# Tuning a minibinder against a bacterial DUF4440 domain-containing protein

The binder covers a largely nonpolar surface of this bacterial DUF4440 domain-containing protein. A strand carrying two phenylalanines runs into a loop of aromatic residues and prolines. Alongside lie a loop rich in glycine and proline, two methionines and a few positively charged side chains.

Target sequence: MGPGRCEAAPRGLGEGGHMGSSKEQAIFDEIVAFGQAWNRGDARAAASFFSEDAVRVDASGNVQQGRAEIEAAYYRLFHETMPGAVAKIDRGTIRTLSPVLAVWQAGLEISMPGSGPPLRGHVVQVMEKVGGRWRIVESHPKFFWSPFRPAT

Starting binder, 93 residues: MRLRAEARLVSPEDADDDDADADYWEVQLVDLDDGETVYLRWAGDDPDVRGKPAYAVNEDGEITRFVTDPDELDEIYDAAEEAVREFLRRARR

Predicted starting complex, target first:
């Protein structure tokens, strides 16, 4: 069982309701599938959502350049840093920059076996449409500890 | 490295995290040479600190790195264990 699908992700377009997909729905579908790969601990699958020349800057400030380095970083994450972690990723918001470029951002929570409350975080991902498919070209996760609290 | 550590057992009513539904341990460690702060947090019914994730945190509450080096973790765990023992000794009074 692979939980990690964004609970707010829309489903509901009927068959053939859009002859082209909406930009936002296509991006959300990619994010949901990415989260599923993440929650399986599948580094290759998670990295496949990135473009070949994508850049990821992890929460430690380490820069991964290219899909191969991103895959290696996810492998260490899933096997060393956070074994057994499950991410709950909010649906988030999309800001459109062009027909082929958008910024998605969302809050997230990571639960780990035997830990206390979930680790809270936020991620920004730049999405680019290449060959008809939205890919992650830049990813910047952040994580937070007490006493960080969002303003209410 | 030289670490100063303090441990607390946080109840859900006093937790800074809204999702806490049981007691949990929190240990703060400060590296006395460079001021870096590291935190650990884990389930309050678990007596062991070893194996728990450790996070470096800046003054704004951002996690700036995950501690993954085994030798660094061993020093952190030693200090955190002593802090938990000290907390428990004081709680018995």

The structures here are computed rather than measured, so read every effect on binding as a prediction. Each design is made from the best one so far, the baseline, and ranked against it. Residues belong to the binder unless marked as the target's.

## 1. Position 66

The first swap puts isoleucine in place of Phe66, a strand residue that rests against target Thr81, Met82 and Phe143 and makes a backbone hydrogen bond to target Ser60.

The design ranks higher and becomes the baseline. Of those partners, Ile66 keeps only target Thr81 in this model, so the contacts don't explain the gain. A beta-branched side chain may simply suit the strand.

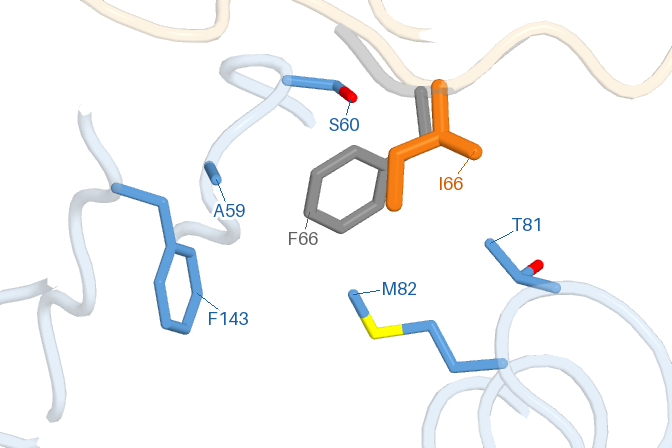
Isoleucine (orange) in place of Phe66 (gray), with target Ser60, Thr81, Met82 and Phe143 in blue. Each close-up shows one of several predicted models, with close polar atoms joined by dashes; the text goes by what most predictions agree on, which may be fewer bonds.

## 2. Positions 16 and 63

Two loop swaps come together: proline in place of Asp16, which touches target Arg149, and valine in place of Ile63. The isoleucine contacts target Leu119, Phe143 and Phe144, and its backbone pairs with that of target Phe143.

This design ranks far higher, and both swaps carry forward. Pro16 meets target Pro147, while Val63 keeps the backbone bond and both phenylalanines but leaves target Leu119. Proline may stiffen its loop, and valine may fit more easily beside the target strand, but their contributions can't be separated.

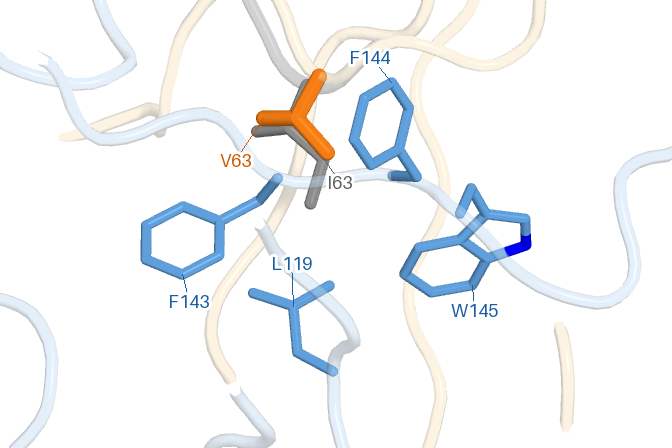
Valine in place of Ile63, with target Leu119, Phe143, Phe144 and Trp145.

## 3. Positions 26 and 62

Next come valine in place of Glu26, a strand residue lying against target Trp145, and methionine in place of Glu62, a loop residue that touches target Phe144 and forms a salt bridge with target Lys142.

The pair ranks far lower and is dropped. Val26 still reaches the tryptophan, but Met62 only grazes the target strand. The lost charge pair is a plausible cause, though either swap could be responsible.

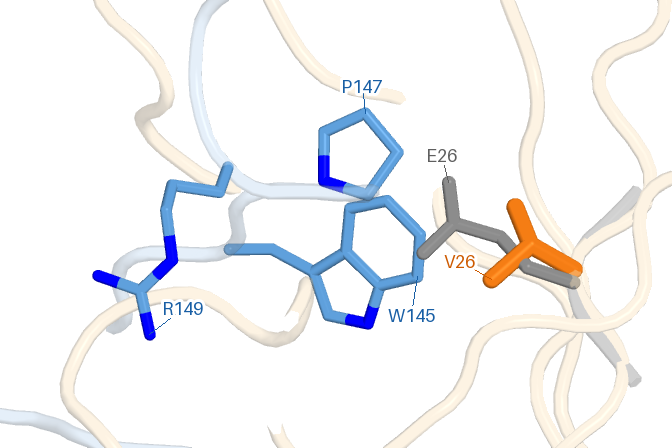
Valine in place of Glu26, with target Trp145, Pro147 and Arg149.

## 4. Position 39

This design has lysine in place of Tyr39, whose ring extends from a strand to meet target Trp145.

It ranks lower, so tyrosine stays. Lys39 still touches the tryptophan, Glu26 gains a hydrogen bond to it, and Arg41 shifts its hydrogen bonding from the backbone of target Ser146 to that of target Pro117 and Pro118. A flexible, charged chain probably supports the tryptophan less well than a flat ring does.

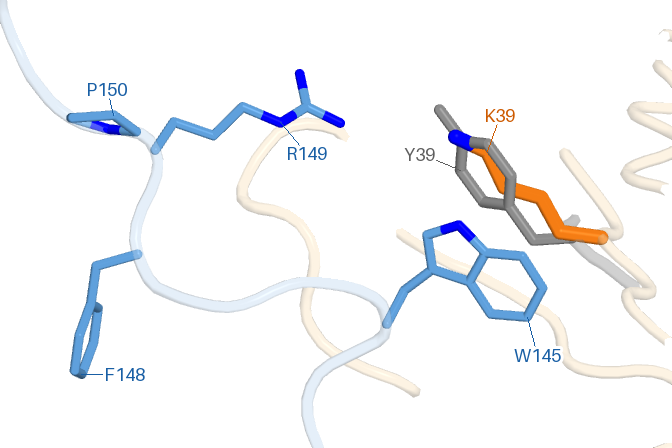
Lysine in place of Tyr39, with target Trp145, Phe148, Arg149 and Pro150.

## 5. Position 40

Valine goes in place of Leu40, a strand residue that only brushes target Trp145.

The result ranks higher and is the new baseline. Val40 has no lasting target contact, but Asp17 gains a hydrogen bond to target Ser146 as Arg41 loses its own, and Lys52 reaches target Gly114. The benefit looks indirect, perhaps because valine favors strand geometry and adjusts how the sheet sits.

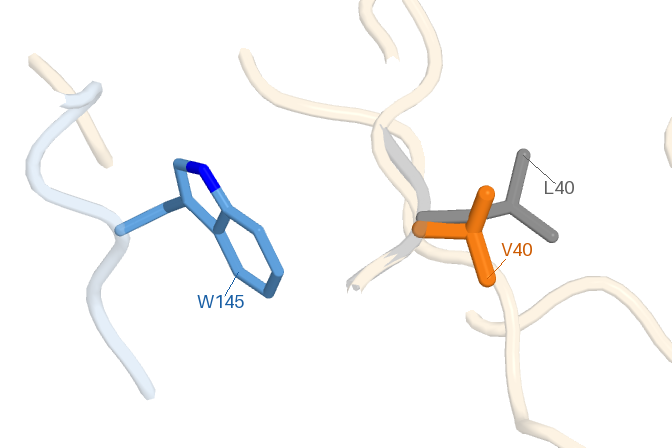
Valine in place of Leu40, with target Trp145.

## 6. Position 8

Here the swap is glycine in place of Arg8, a strand residue leaning on target Phe148.

The ranking is essentially unchanged, and the baseline keeps arginine. Gly8 makes no consistent contact, Asp17 loses its salt bridge to target Arg120, and Asp19 leaves target Pro118. Arginine seems to add little here, though it is unclear why the other losses carry no apparent cost.

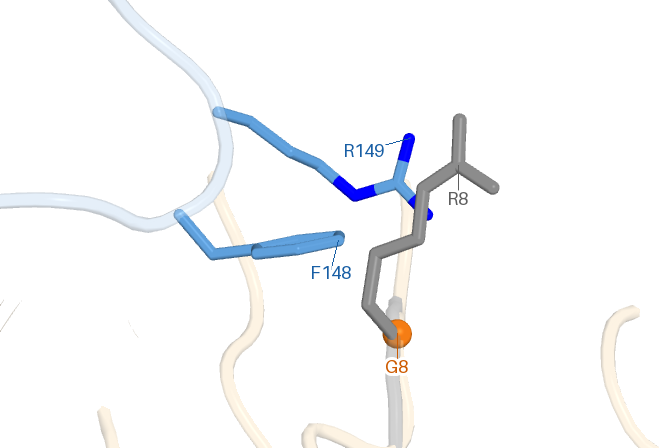
Glycine in place of Arg8, with target Phe148 and Arg149.

## 7. Position 39

Now valine is tried in place of Tyr39, which in this baseline touches both Trp145 and Pro147 of the target.

Valine ranks lower and isn't kept. It holds the tryptophan contact but loses the proline, while Gln28 picks up target Phe148 and Ala20 leaves target Pro117. Together with the lysine result, this suggests that the breadth of the ring matters more than merely touching the tryptophan.

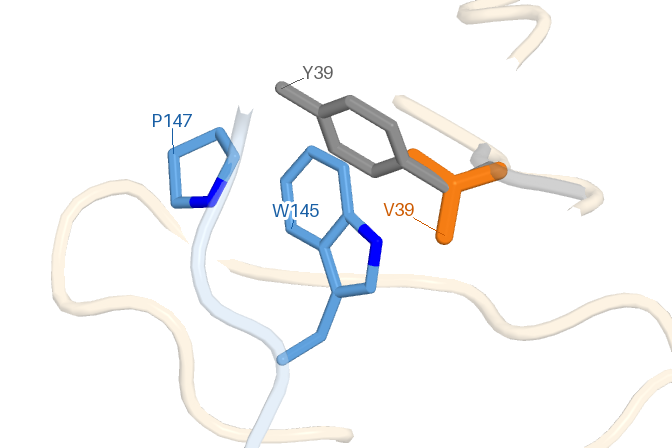
Valine in place of Tyr39, with target Trp145 and Pro147.

## 8. Position 24

The swap is isoleucine in place of Tyr24, a strand residue resting on target Pro117.

This one ranks far lower, leaving the baseline as it is. Ile24 finds no stable partner on the target, and the salt bridge between Asp17 and target Arg120 disappears. Aromatic faces pair well with proline rings, and the shorter, branched isoleucine probably can't reproduce that fit.

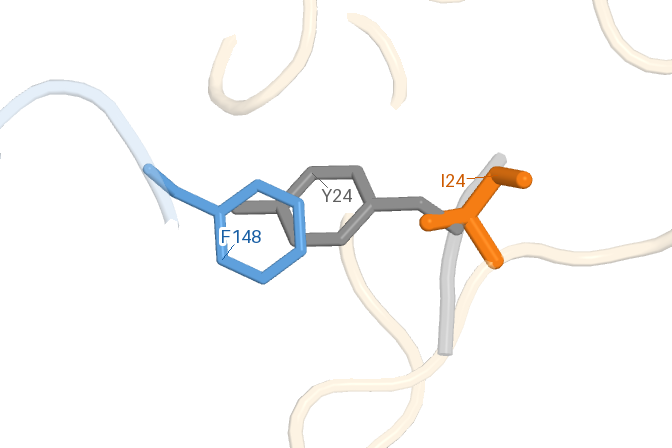
Isoleucine in place of Tyr24, with target Phe148 and the old binder overlaid on the new pose.

## 9. Positions 8 and 55

This design combines tyrosine in place of Arg8, next to target Phe148, with phenylalanine in place of Tyr55, a strand residue nestled against target Met82, Leu119 and Trp145.

It ranks far lower, and neither swap is adopted. The binder can't be placed reliably on the target, so there are no new contacts to interpret. Position 55 loses only a hydroxyl, but this design alone can't tell us which swap does the damage.

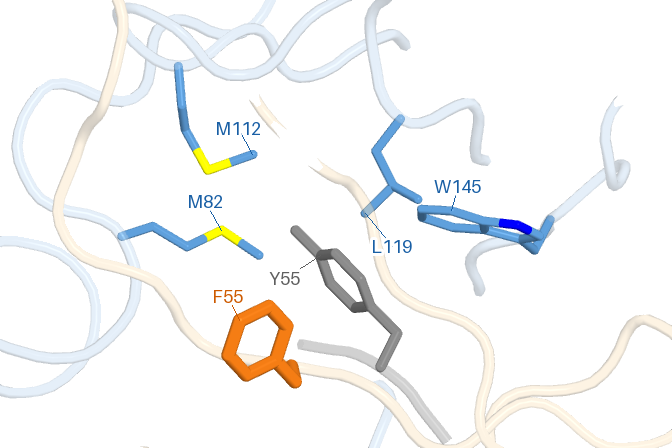
Phenylalanine in place of Tyr55, overlaid on the earlier pose, with target Met82, Met112, Leu119 and Trp145.

## 10. Positions 8 and 18

Tyrosine again goes in place of Arg8, beside target Phe148, now with glycine in place of Asp18, a loop residue with no regular target contact.

The combination ranks higher and becomes the baseline. Tyr8 lies against both Phe148 and Pro150 of the target, while Gly18 stays out of contact. The ring may add useful nonpolar packing, and glycine may relax the loop, though neither is tested alone. Since Tyr8 is tolerated here, suspicion for design 9 falls on Phe55.

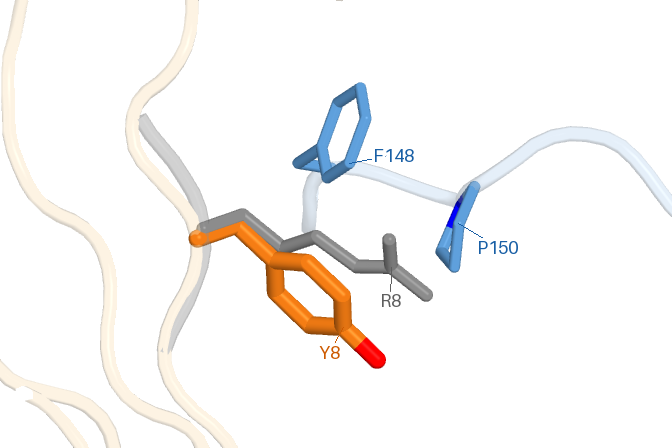
Tyrosine in place of Arg8, with target Phe148 and Pro150.

## 11. Position 26

Arginine goes in place of Glu26, which now both touches target Trp145 and hydrogen bonds to the backbone of target Phe148.

The charge reversal ranks far lower and is discarded. No trustworthy pose emerges. Glutamate can accept a hydrogen bond from a backbone amide, whereas the arginine side chain cannot, and its extra length may also crowd the target loop.

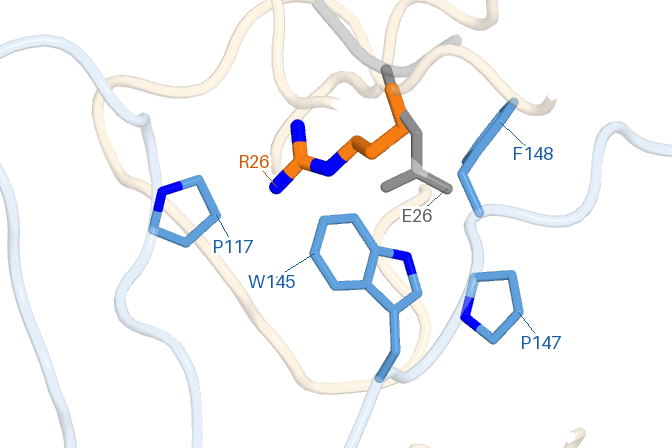
Arginine in place of Glu26, overlaid on the earlier pose, with target Pro117, Trp145, Pro147 and Phe148.

## 12. Positions 40 and 41

Leucine returns in place of Val40, which at most skims target Trp145, together with isoleucine in place of Arg41, a strand residue spanning target Pro117 and Trp145.

Together they rank far lower, so the baseline stands. Leu40 reaches the tryptophan, but Ile41 loses both partners, Tyr39 loses its packing, and Ala43 gives up its backbone bond to target Gly114. Arginine's long chain may help hold the two target loops, although undoing the favorable swap at 40 could also contribute.

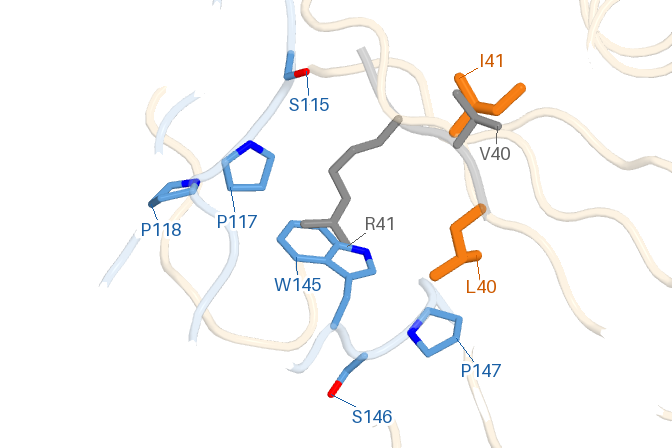
Leucine in place of Val40 and isoleucine in place of Arg41, with target Pro117, Pro118, Trp145 and Pro147.

## 13. Positions 26 and 64

This design puts alanine in place of both Glu26, the partner of target Trp145 and Phe148, and Thr64, a strand residue in light contact with target Ala59 and Ser60.

It ranks far lower and is set aside. Ala26 loses the glutamate's contacts and merely grazes target Pro147, while Ala64 remains peripheral. Tyr8 also leaves target Pro150. Every design lacking Glu26 has ranked far lower, which points to that position without clearing Ala64.

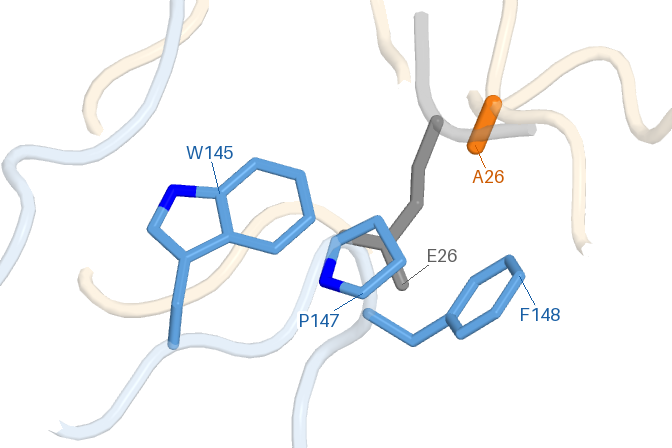
Alanine in place of Glu26, with target Trp145, Pro147 and Phe148.

## 14. Positions 24 and 63

Isoleucine goes in place of both Tyr24, which sits on target Pro117, and Val63, which contacts target Phe143 and Phe144.

The design ranks far lower, and both swaps are dropped. Ile24 touches target Phe148 instead of the proline, and Tyr8 loses that phenylalanine. Ile63 adds target Leu119 and Trp145, but the wider contact doesn't rescue the design. Given design 8, losing Tyr24 may be explanation enough.

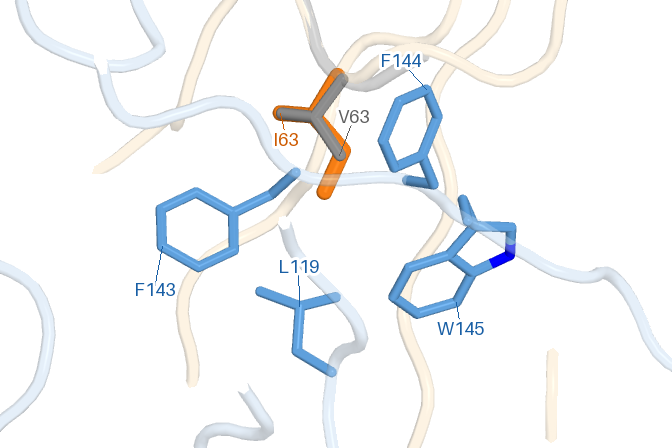
Isoleucine in place of Val63, with target Leu119, Phe143, Phe144 and Trp145.

## 15. Positions 39 and 61

Here we have isoleucine in place of Tyr39, which meets target Trp145 and Pro147, and tyrosine in place of Gly61, a loop residue bonded backbone to backbone with that tryptophan.

This pairing ranks far lower and isn't carried on. Tyr61 keeps the backbone bond and takes over both of Tyr39's partners, while Ile39 falls out of contact and Glu26 leaves the tryptophan. A ring supplied from 61 apparently can't substitute for one at 39, and the loop may also need glycine's flexibility.

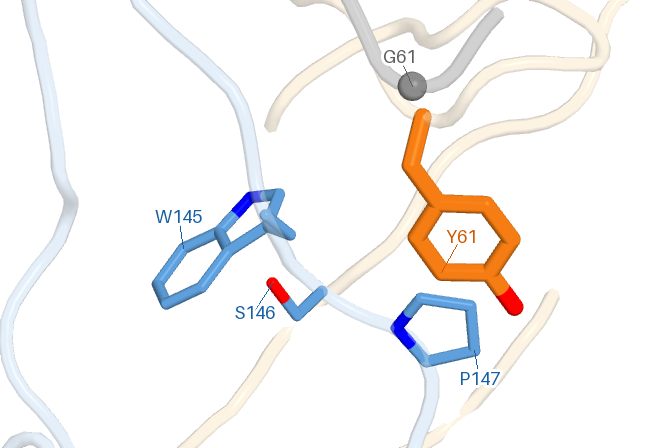
Tyrosine in place of Gly61, with target Trp145, Ser146 and Pro147.

## 16. Position 19

The swap is phenylalanine in place of Asp19, a loop residue touching target Pro118.

Phenylalanine ranks far lower, so aspartate remains. The ring settles on target Gly116 and Pro117, while Pro16 leaves target Ser146 and Asp17 loses its salt bridge to target Arg120. That bridge also vanishes in design 6 without penalty, so a broader rearrangement around the bulky ring is the likelier cause.

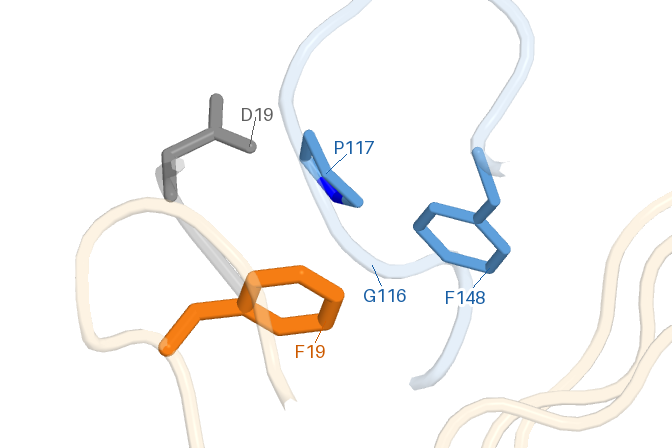
Phenylalanine in place of Asp19, with target Gly116, Pro117 and Phe148 and the old binder overlaid on the new pose.

## 17. Positions 17 and 63

Asparagine goes in place of Asp17, a loop residue that pairs with target Arg120 and hydrogen bonds to target Ser146. With it comes methionine in place of Val63, the neighbor of target Phe143 and Phe144.

The design ranks lower and isn't adopted. Asn17 keeps both partners but, being neutral, forms no salt bridge. Met63 keeps the backbone bond yet loses target Phe144, and Tyr55 leaves target Met82. Lost charge, poorer packing or both could account for the drop.

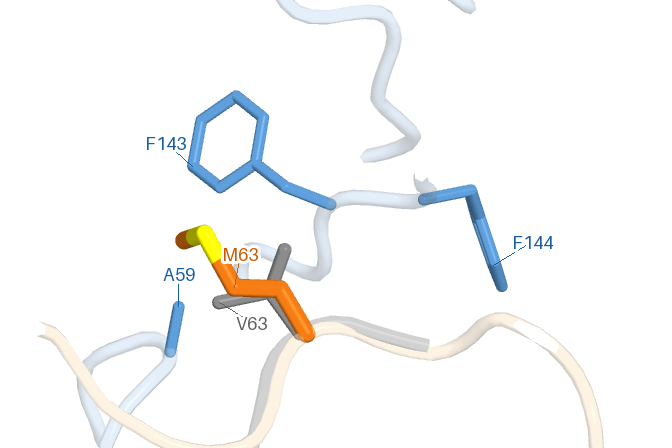
Methionine in place of Val63, with target Ala59, Phe143 and Phe144.

## What this target wants from a binder

Design 10 is the best overall, ranking far higher than the start with a confidently predicted interface. It carries Tyr8, Pro16, Gly18, Val40, Val63 and Ile66.

Final sequence: MRLRAEAYLVSPEDAPDGDADADYWEVQLVDLDDGETVYVRWAGDDPDVRGKPAYAVNEDGEVTRIVTDPDELDEIYDAAEEAVREFLRRARR

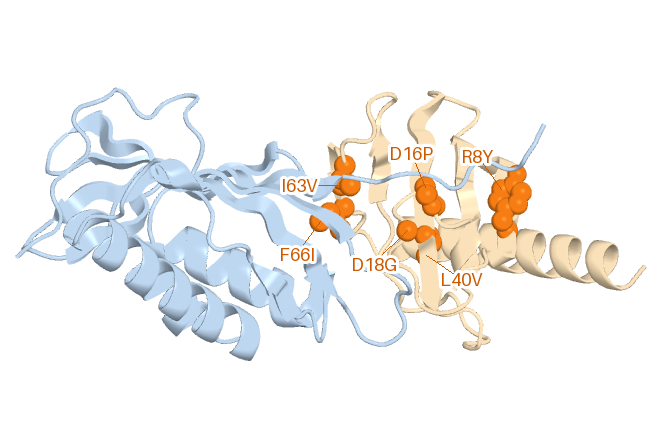
The final complex, with the target pale blue, the binder pale orange and side chains that differ from the start as orange spheres.

The predictions favor a binder that surrounds target Trp145, here with Glu26, Tyr39, Arg41, Tyr55 and Val57. Backbone hydrogen bonds set the register, joining Gly61 to target Trp145, Val63 to target Phe143 and Ala43 to target Gly114.

Tyrosines suit the target's prolines: Tyr24 meets target Pro117, Tyr39 target Pro147 and Tyr8 target Pro150. Acidic side chains are favored where they have specific partners, with Glu26 at the backbone of target Phe148, Asp17 at target Arg120 and Glu62 at target Lys142. Beta-branched residues do well at 40, 63 and 66. Single swaps support the choices at 19, 24, 26, 39, 40 and 66, while the others rest on paired swaps or modeled contacts alone.

The predictions argue against removing the rings at 24 and 39, reversing the charge at 26 or putting a bulky ring at 19. More tentatively, they also disfavor replacing Arg41, Tyr55 or Gly61. A larger side chain that gains contacts of its own while displacing those of its neighbors tends to rank lower on this surface.